Engineer: The target is a glutamine amidotransferase domain-containing protein, and the binder is a 70-residue minibinder.

Target sequence: MILVVSTCADKLSEEEFVKPIVGIAGKCDVKHYTNVKDVSGYDKIIICGTALKDNEYLKNINGFLFLKETISPVLGICSGMQILCLLYGARITENKEIGMTKIKTLRENPLFSGNFEAYSLHGNGVDNLNEFYVLAESEESVQAVKHKKKNLCGIMFHPEVRNEKIIRNFLDFA

Starting binder: QTQAERAKEFILKMQNKNFEIVKRSGGKMLLAFFFKYLKEFAAMVSDEKERQKLYAIIDSFKAKMNKAMN

Computed backbone of the complex, before any changes:
Amino acid sequence: MILVVSTCADKLSEEEFVKPIVGIAGKCDVKHYTNVKDVSGYDKIIICGTALKDNEYLKNINGFLFLKETISPVLGICSGMQILCLLYGARITENKEIGMTKIKTLRENPLFSGNFEAYSLHGNGVDNLNEFYVLAESEESVQAVKHKKKNLCGIMFHPEVRNEKIIRNFLDFA
Amino acid sequence: QTQAERAKEFILKMQNKNFEIVKRSGGKMLLAFFFKYLKEFAAMVSDEKERQKLYAIIDSFKAKMNKAMN
Repeated sequence: MILVVSTCADKLSEEEFVKPIVGIAGKCDVKHYTNVKDVSGYDKIIICGTALKDNEYLKNINGFLFLKETISPVLGICSGMQILCLLYGARITENKEIGMTKIKTLRENPLFSGNFEAYSLHGNGVDNLNEFYVLAESEESVQAVKHKKKNLCGIMFHPEVRNEKIIRNFLDFA
Repeated sequence: QTQAERAKEFILKMQNKNFEIVKRSGGKMLLAFFFKYLKEFAAMVSDEKERQKLYAIIDSFKAKMNKAMN
């Protein structure tokens, strides 16, 4: 069973950041992070991104503490990556990127390979990634991470806009 | 440096970085997403007159990209 978690402050934003993920995942449960209580029944968890101007998720990080307790594979997209990083001691930095971005893979992983183009839509970046392997980067920033000990992966770009195979790889092989 | 000046620099930077990539790999849908979100970024500028100047910059680039893709 797949859980898709919304991080959107505005319900209308879910049309762009949640609904496409649900379309790729197929059968899944959808919950806003403020309504997530127990994730023990889910085999895979996806934390969706949100709108460029939406930073509300950063003010409510305690709503994501369930991510430190689960043993299920987690993929965090954009804001979801930032959340995973914050829970494990990283810092949020100012780093804006809109549009197509060249991604260079730095570490072999089951989600993607080689150099490719992806769609960026983020105002924040991350640093102080001591508990993570960096999987990929753009010229400007870290674009993907894997927690060194837990099955937690993050990507900063939006695979639901371009590179939907990455989501399918997570669901098939994570 | 004002809010509007910083926003203009960023928009021009993103347009310059994306010109060839979007032209080569993007369809009309990807181009529409790019401009939608540039305008959403520009909408954060509080000064109405400056915001309208930024929209004009984005619309000018959109016209340039549409011609280059046809």

What does the site look like?

Analyst: Two binder helices cover target strand residues Ile98, Met100 and Tyr119, bordered by the charged Glu16, Glu97, Glu140 and Arg162. Every structure and binding effect here is computed, not measured.

Engineer: The first step combines F10Y, L30Y and F34D. Binder Phe10 touches target Lys96 and Ile98, Leu30 touches Met100 and Tyr119, and Phe34 covers Ile98 and Gly99, with a backbone hydrogen bond to Tyr119. Would these swaps disrupt binding?

Analyst: Yes, predicted binding is severely disrupted, and no reliable pose emerges. Burying aspartate's charge could be costly, but the three effects can't be separated.

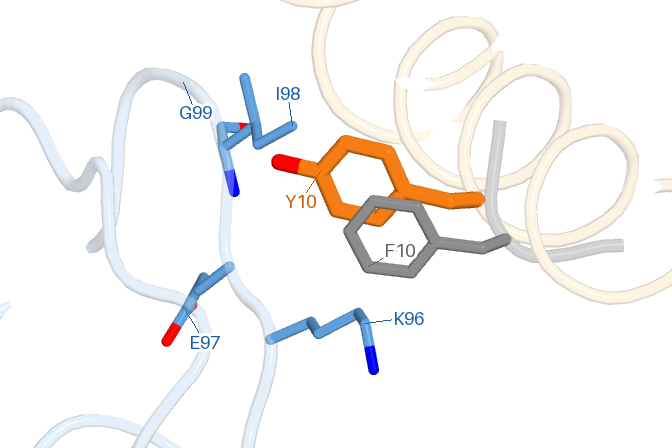
F10Y overlaid on the earlier pose, with the old side chain gray, the new one orange, and target Lys96, Glu97, Ile98 and Gly99 blue. Here and below, any dashes link polar atoms that lie close in one sampled model; the text goes by what most predictions agree on, which may be fewer bonds.

Engineer: Binder Lys17 forms a salt bridge with target Glu97, Ser25 has a backbone hydrogen bond to Arg162, and Phe34 covers Ile98 and Gly99. Is K17S with S25D and F34V a gain-of-binding variant?

Analyst: No, it loses much of its predicted binding and has no clear placement. Losing the salt bridge or the aromatic packing could contribute.

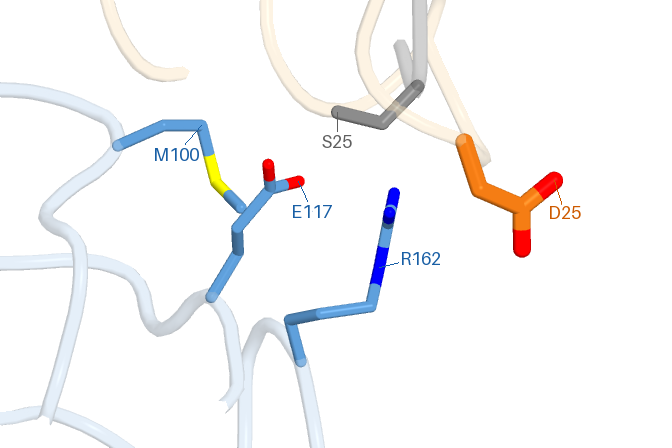
S25D overlaid on the earlier pose, near target Met100, Glu117 and Arg162.

Engineer: Leu38, on the binder's second helix, rests against target Ile98. Does L38Y weaken or strengthen the grip?

Analyst: It greatly weakens the predicted grip, leaving the pose uncertain. Tyrosine may be too bulky here.

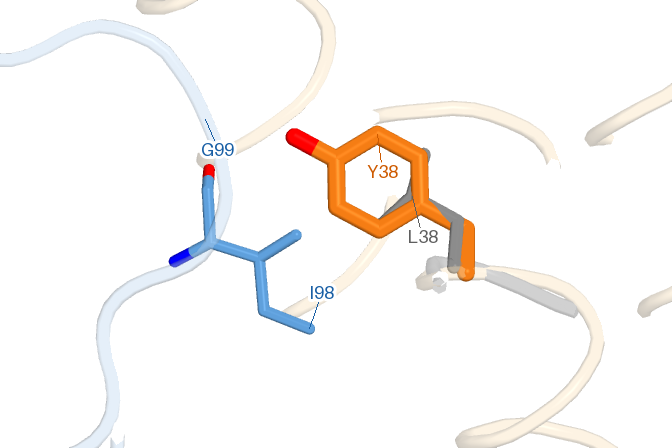
L38Y overlaid on the earlier pose, near target Ile98 and Gly99.

Engineer: Asn18, on the binder's first helix, touches target Gly99 and hydrogen-bonds to the Met100 backbone. N18M would impair recognition: true?

Analyst: True, modelled recognition is badly impaired, with no dependable pose. Methionine's side chain can't replace that hydrogen bond, which probably matters.

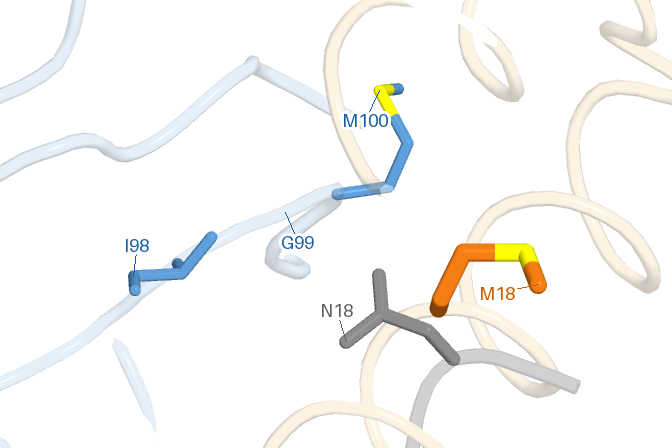
N18M overlaid on the earlier pose, near target Ile98, Gly99 and Met100.

Engineer: Binder Leu30 touches target Met100 and Tyr119, Lys36 pairs with Glu16, and Met44 meets Leu52 and Lys53. Can I order L30F, K36E and M44W together without losing binding?

Analyst: No, expected binding drops sharply, and the placement is unclear. Repulsion from target Glu16 or crowding by the rings might be responsible.

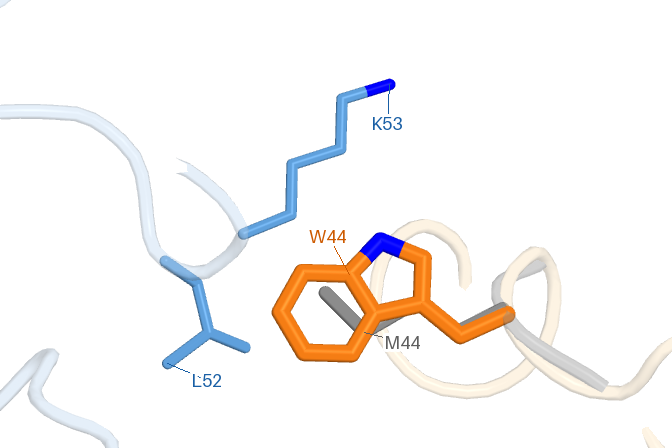
M44W overlaid on the earlier pose, near target Leu52 and Lys53.

Engineer: Phe33, on the binder's second helix, lies against target Tyr119 and Val161. Would F33V disrupt binding?

Analyst: Yes, the prediction is far worse, without a trustworthy pose. Valine may be too short to reach, and it suits helices poorly.

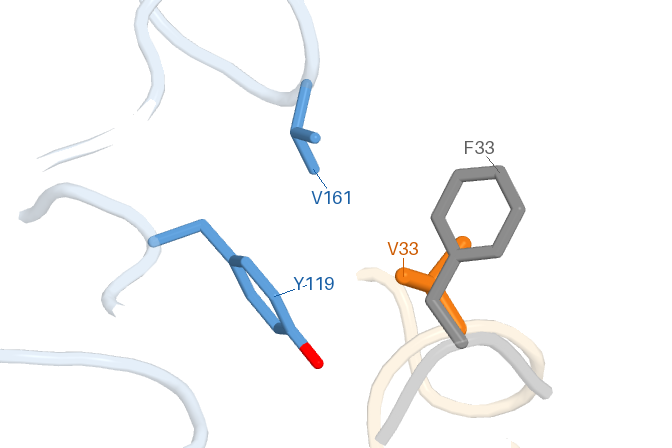
F33V beside target Tyr119 and Val161.

Engineer: Back to binder Leu38, against target Ile98. Should L38I count as a gain of binding?

Analyst: No, as a large predicted loss, with no settled pose. The size is unchanged, so branching nearer the backbone may spoil the fit.

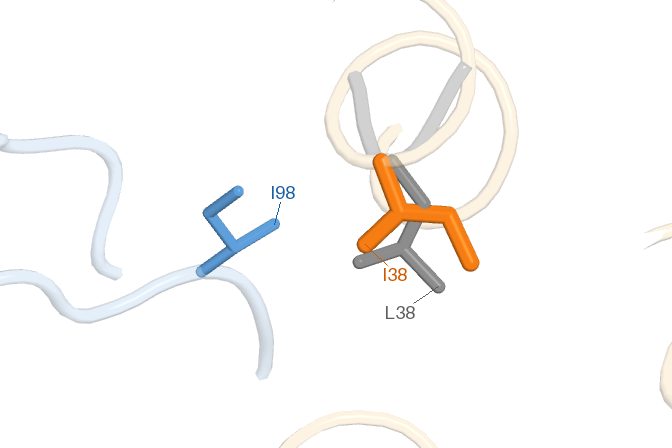
L38I overlaid on the earlier pose, near target Ile98.

Engineer: Does F33L, replacing the binder's ring against target Tyr119 and Val161, weaken or strengthen the grip?

Analyst: It greatly strengthens the predicted grip and becomes the best design so far. Leu33 keeps the Val161 contact, binder Leu30 gains target Arg162, and binder Tyr37 loses target Phe17. Leucine may reach further than valine while letting its neighbors settle differently than phenylalanine does.

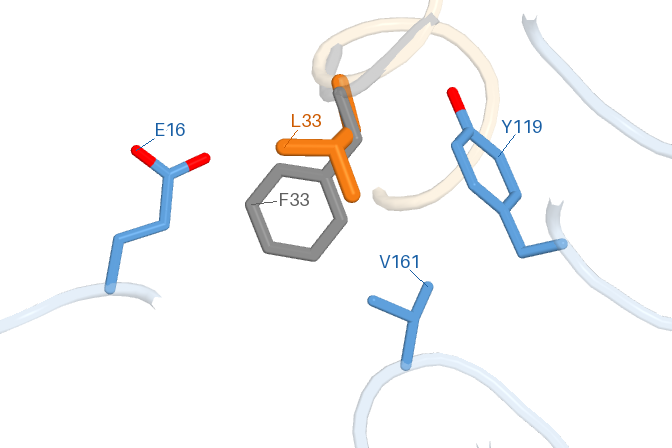
F33L beside target Glu16, Tyr119 and Val161.

Engineer: In that design, binder Tyr37 hydrogen-bonds to target Glu16 and also touches Tyr119 and Leu121. Is it true that Y37F would impair recognition?

Analyst: True, computed recognition falls steeply, and the complex is unresolved. Only the hydroxyl is removed, which suggests the bond to Glu16 matters.

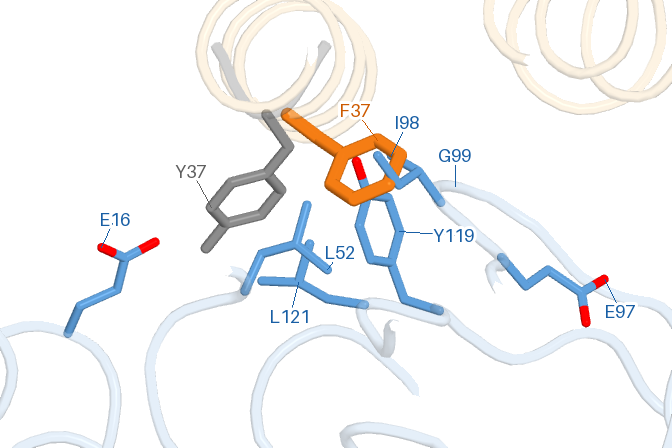
Y37F overlaid on the earlier pose, with target residues including Glu16, Tyr119 and Leu121.

Engineer: Binder Met14 touches target Glu97 and Ile98, Asn18 bonds to the Ile98 and Met100 backbones, and Leu33 meets Val161. Can I order M14F, N18M and L33M together without losing binding?

Analyst: No, expect a large drop, with no credible pose. N18M is damaging alone in the starting design, so it may suffice to explain this.

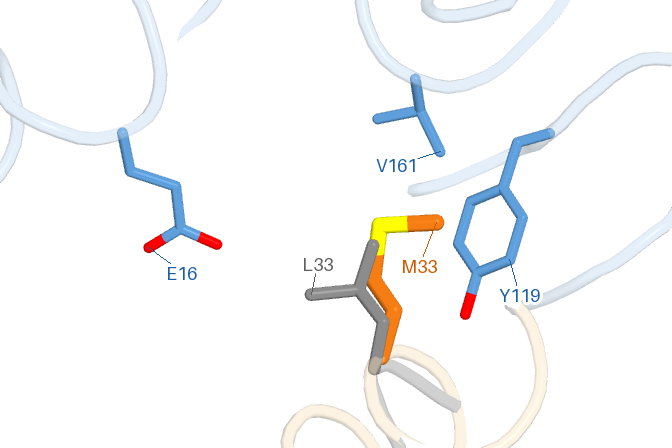
L33M overlaid on the earlier pose, near target Glu16, Tyr119 and Val161.

Engineer: Y37H replaces the second-helix tyrosine that bonds to target Glu16 and touches Tyr119 and Leu121. Would it disrupt binding?

Analyst: No, it greatly enhances predicted binding and joins F33L in the best design so far. His37 hydrogen-bonds to both Glu16 and Tyr119 and still lies against Tyr119 and Leu121, though binder Ile21 loses target Lys102. A compact ring with two polar nitrogens seems well suited to this partly polar spot.

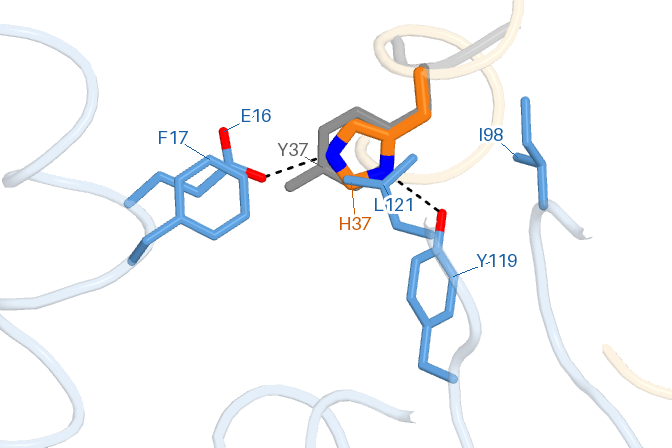
Y37H with target residues including Glu16, Tyr119 and Leu121.

Engineer: Met14, on the binder's first helix, covers target Glu97 and Ile98. Is M14G a gain-of-binding variant?

Analyst: No, modelled binding is far weaker, and the binder can't be placed reliably. Glycine removes the side chain's packing and may also loosen the helix.

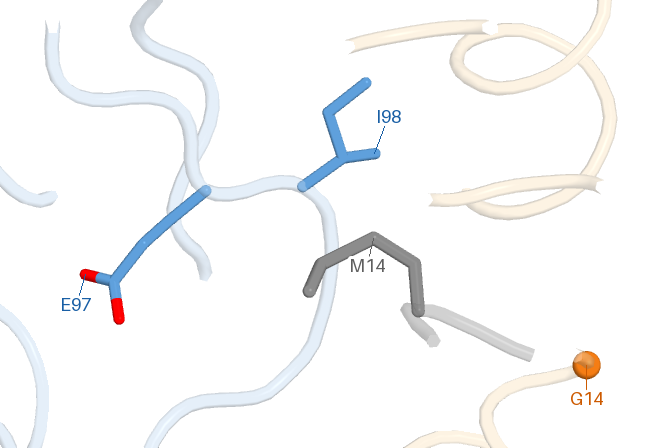
M14G overlaid on the earlier pose, near target Glu97 and Ile98.

Engineer: Binder Leu33 now touches target Tyr119 and Val161. Does going back with L33F weaken or strengthen the grip?

Analyst: Neither, the predicted grip is essentially unchanged, so Leu33 stays. Phe33 touches Val161 and has a backbone hydrogen bond to Tyr119, while binder Met44 gains target Leu52. Leucine's earlier advantage apparently depends on context: perhaps phenylalanine fits beside binder His37 more easily than beside the larger tyrosine.

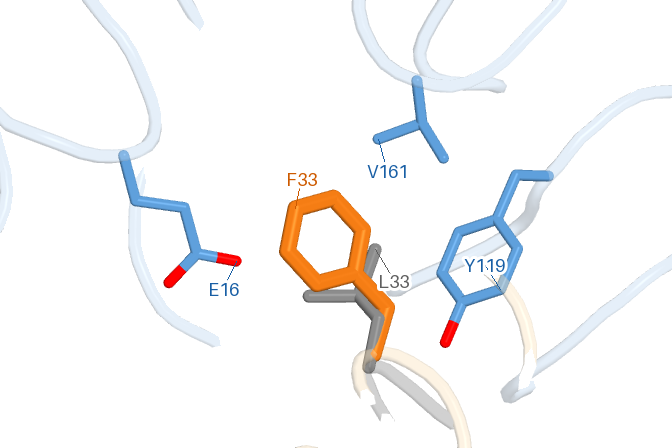
L33F beside target Glu16, Tyr119 and Val161.

Engineer: Binder Val22, on the first helix, only grazes target Met100, and loop residues Gly27 and Ser46 make no lasting contact. V22I, G27D and S46D together would impair recognition: true?

Analyst: Not true; predicted recognition improves, and all three enter the best design so far. Asp27 forms a salt bridge with target Arg162, while Ile22 and Asp46 have no consistent target partner. The new charge pair is a plausible cause, but no step isolates it.

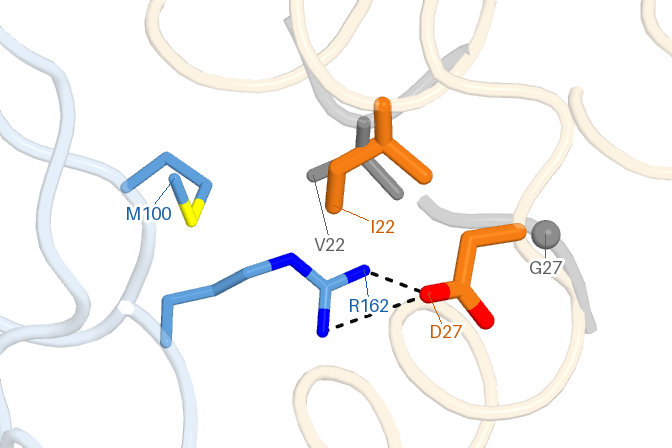
G27D and V22I beside target Met100 and Arg162.

Engineer: Ile21, on the binder's first helix, rests on target Met100. Can I order I21M without losing binding?

Analyst: Yes, binding is expected to hold steady, though Ile21 stays. Methionine keeps Met100 and also reaches target Lys102 and Glu117, but those extra contacts bring no evident benefit.

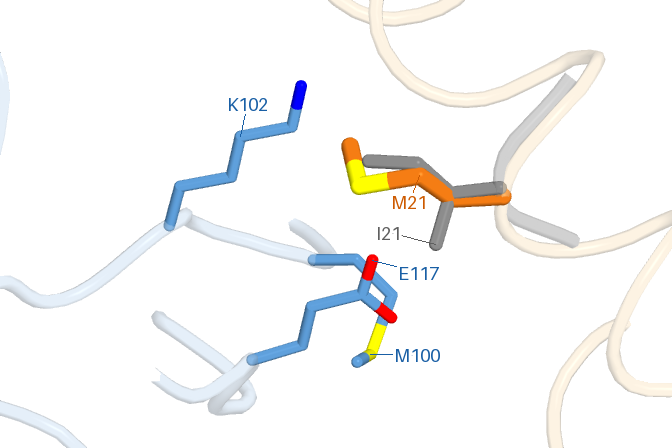
I21M beside target Met100, Lys102 and Glu117.

Engineer: Binder Asp27 pairs with target Arg162. Would D27E disrupt binding?

Analyst: No, computed binding looks undisturbed, and Asp27 is retained. Glutamate makes the same salt bridge, so charge seems to matter more than length in this loop.

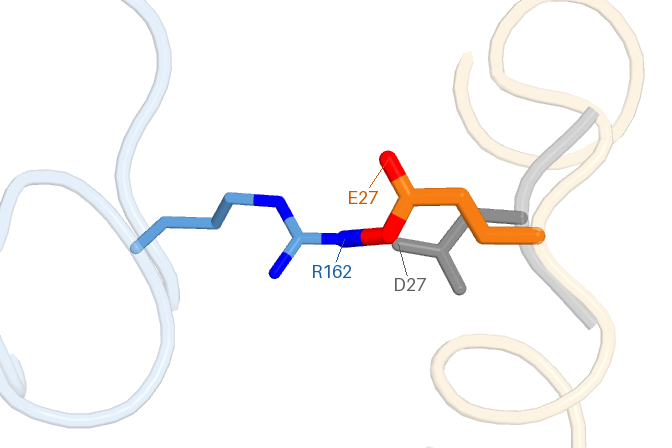
D27E beside target Arg162.

Engineer: Binder Asn18 touches target Gly99 and bonds to the Met100 backbone. Should N18S be considered a gain of binding?

Analyst: No, the predicted effect is neutral, so Asn18 stays. Serine keeps the backbone bond and touches Met100. Binder Ile21, Ile22 and Phe34 gain contacts with target Glu117, Met100 and Tyr119, respectively. Set against methionine's result, this suggests the position needs a small hydrogen-bonding side chain.

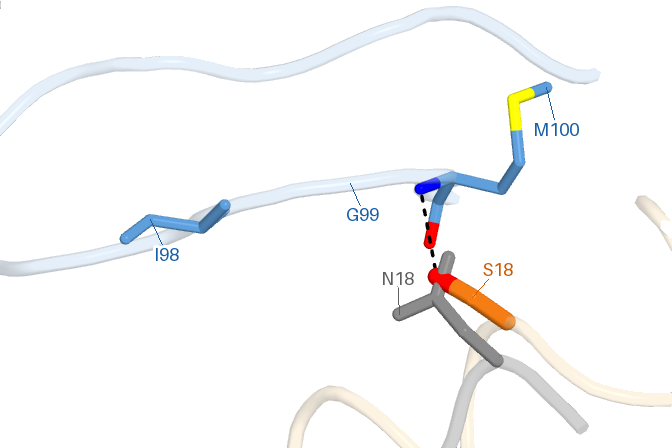
N18S beside target Ile98, Gly99 and Met100.

Engineer: Which design is best overall?

Analyst: The one carrying V22I, G27D, F33L, Y37H and S46D. Its predicted binding is far better than the starting design's, and its interface is modelled with confidence.

Final binder: QTQAERAKEFILKMQNKNFEIIKRSGDKMLLALFFKHLKEFAAMVDDEKERQKLYAIIDSFKAKMNKAMN

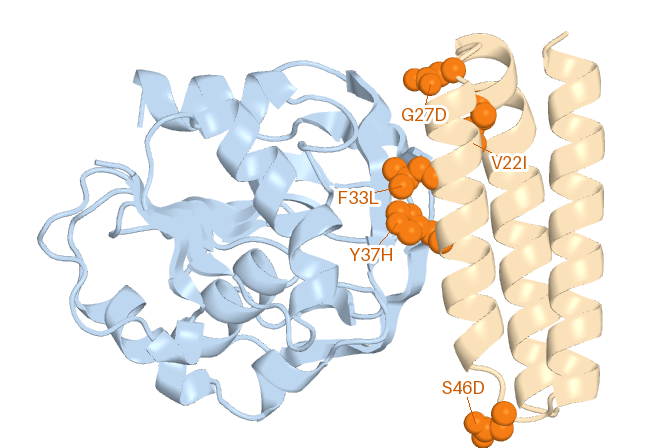
The final complex, with the target pale blue, the binder pale orange, and side chains that differ from the start as orange spheres.

Engineer: What does this target want from a binder?

Analyst: The predictions favor a hydrophobic cover over target Ile98, supplied by binder Phe10, Met14, Phe34, Leu38 and Phe41. Single swaps support methionine at 14 and leucine at 38, while the case for the others rests on contacts or combined swaps. Binder position 33 suits leucine against target Val161, or phenylalanine when His37 is present.

Around that core, they favor polar partners: histidine at 37 for target Glu16 and Tyr119, asparagine or serine at 18 for the Met100 backbone, and probably either acidic residue at 27 for Arg162. Binder Lys13, Lys17 and Lys36 pair with target Glu140, Glu97 and Glu16.

They disfavor glycine at 14, methionine at 18, valine at 33, phenylalanine at 37, and tyrosine or isoleucine at 38. Even a conservative swap can be costly if it alters a close fit or removes a hydrogen bond.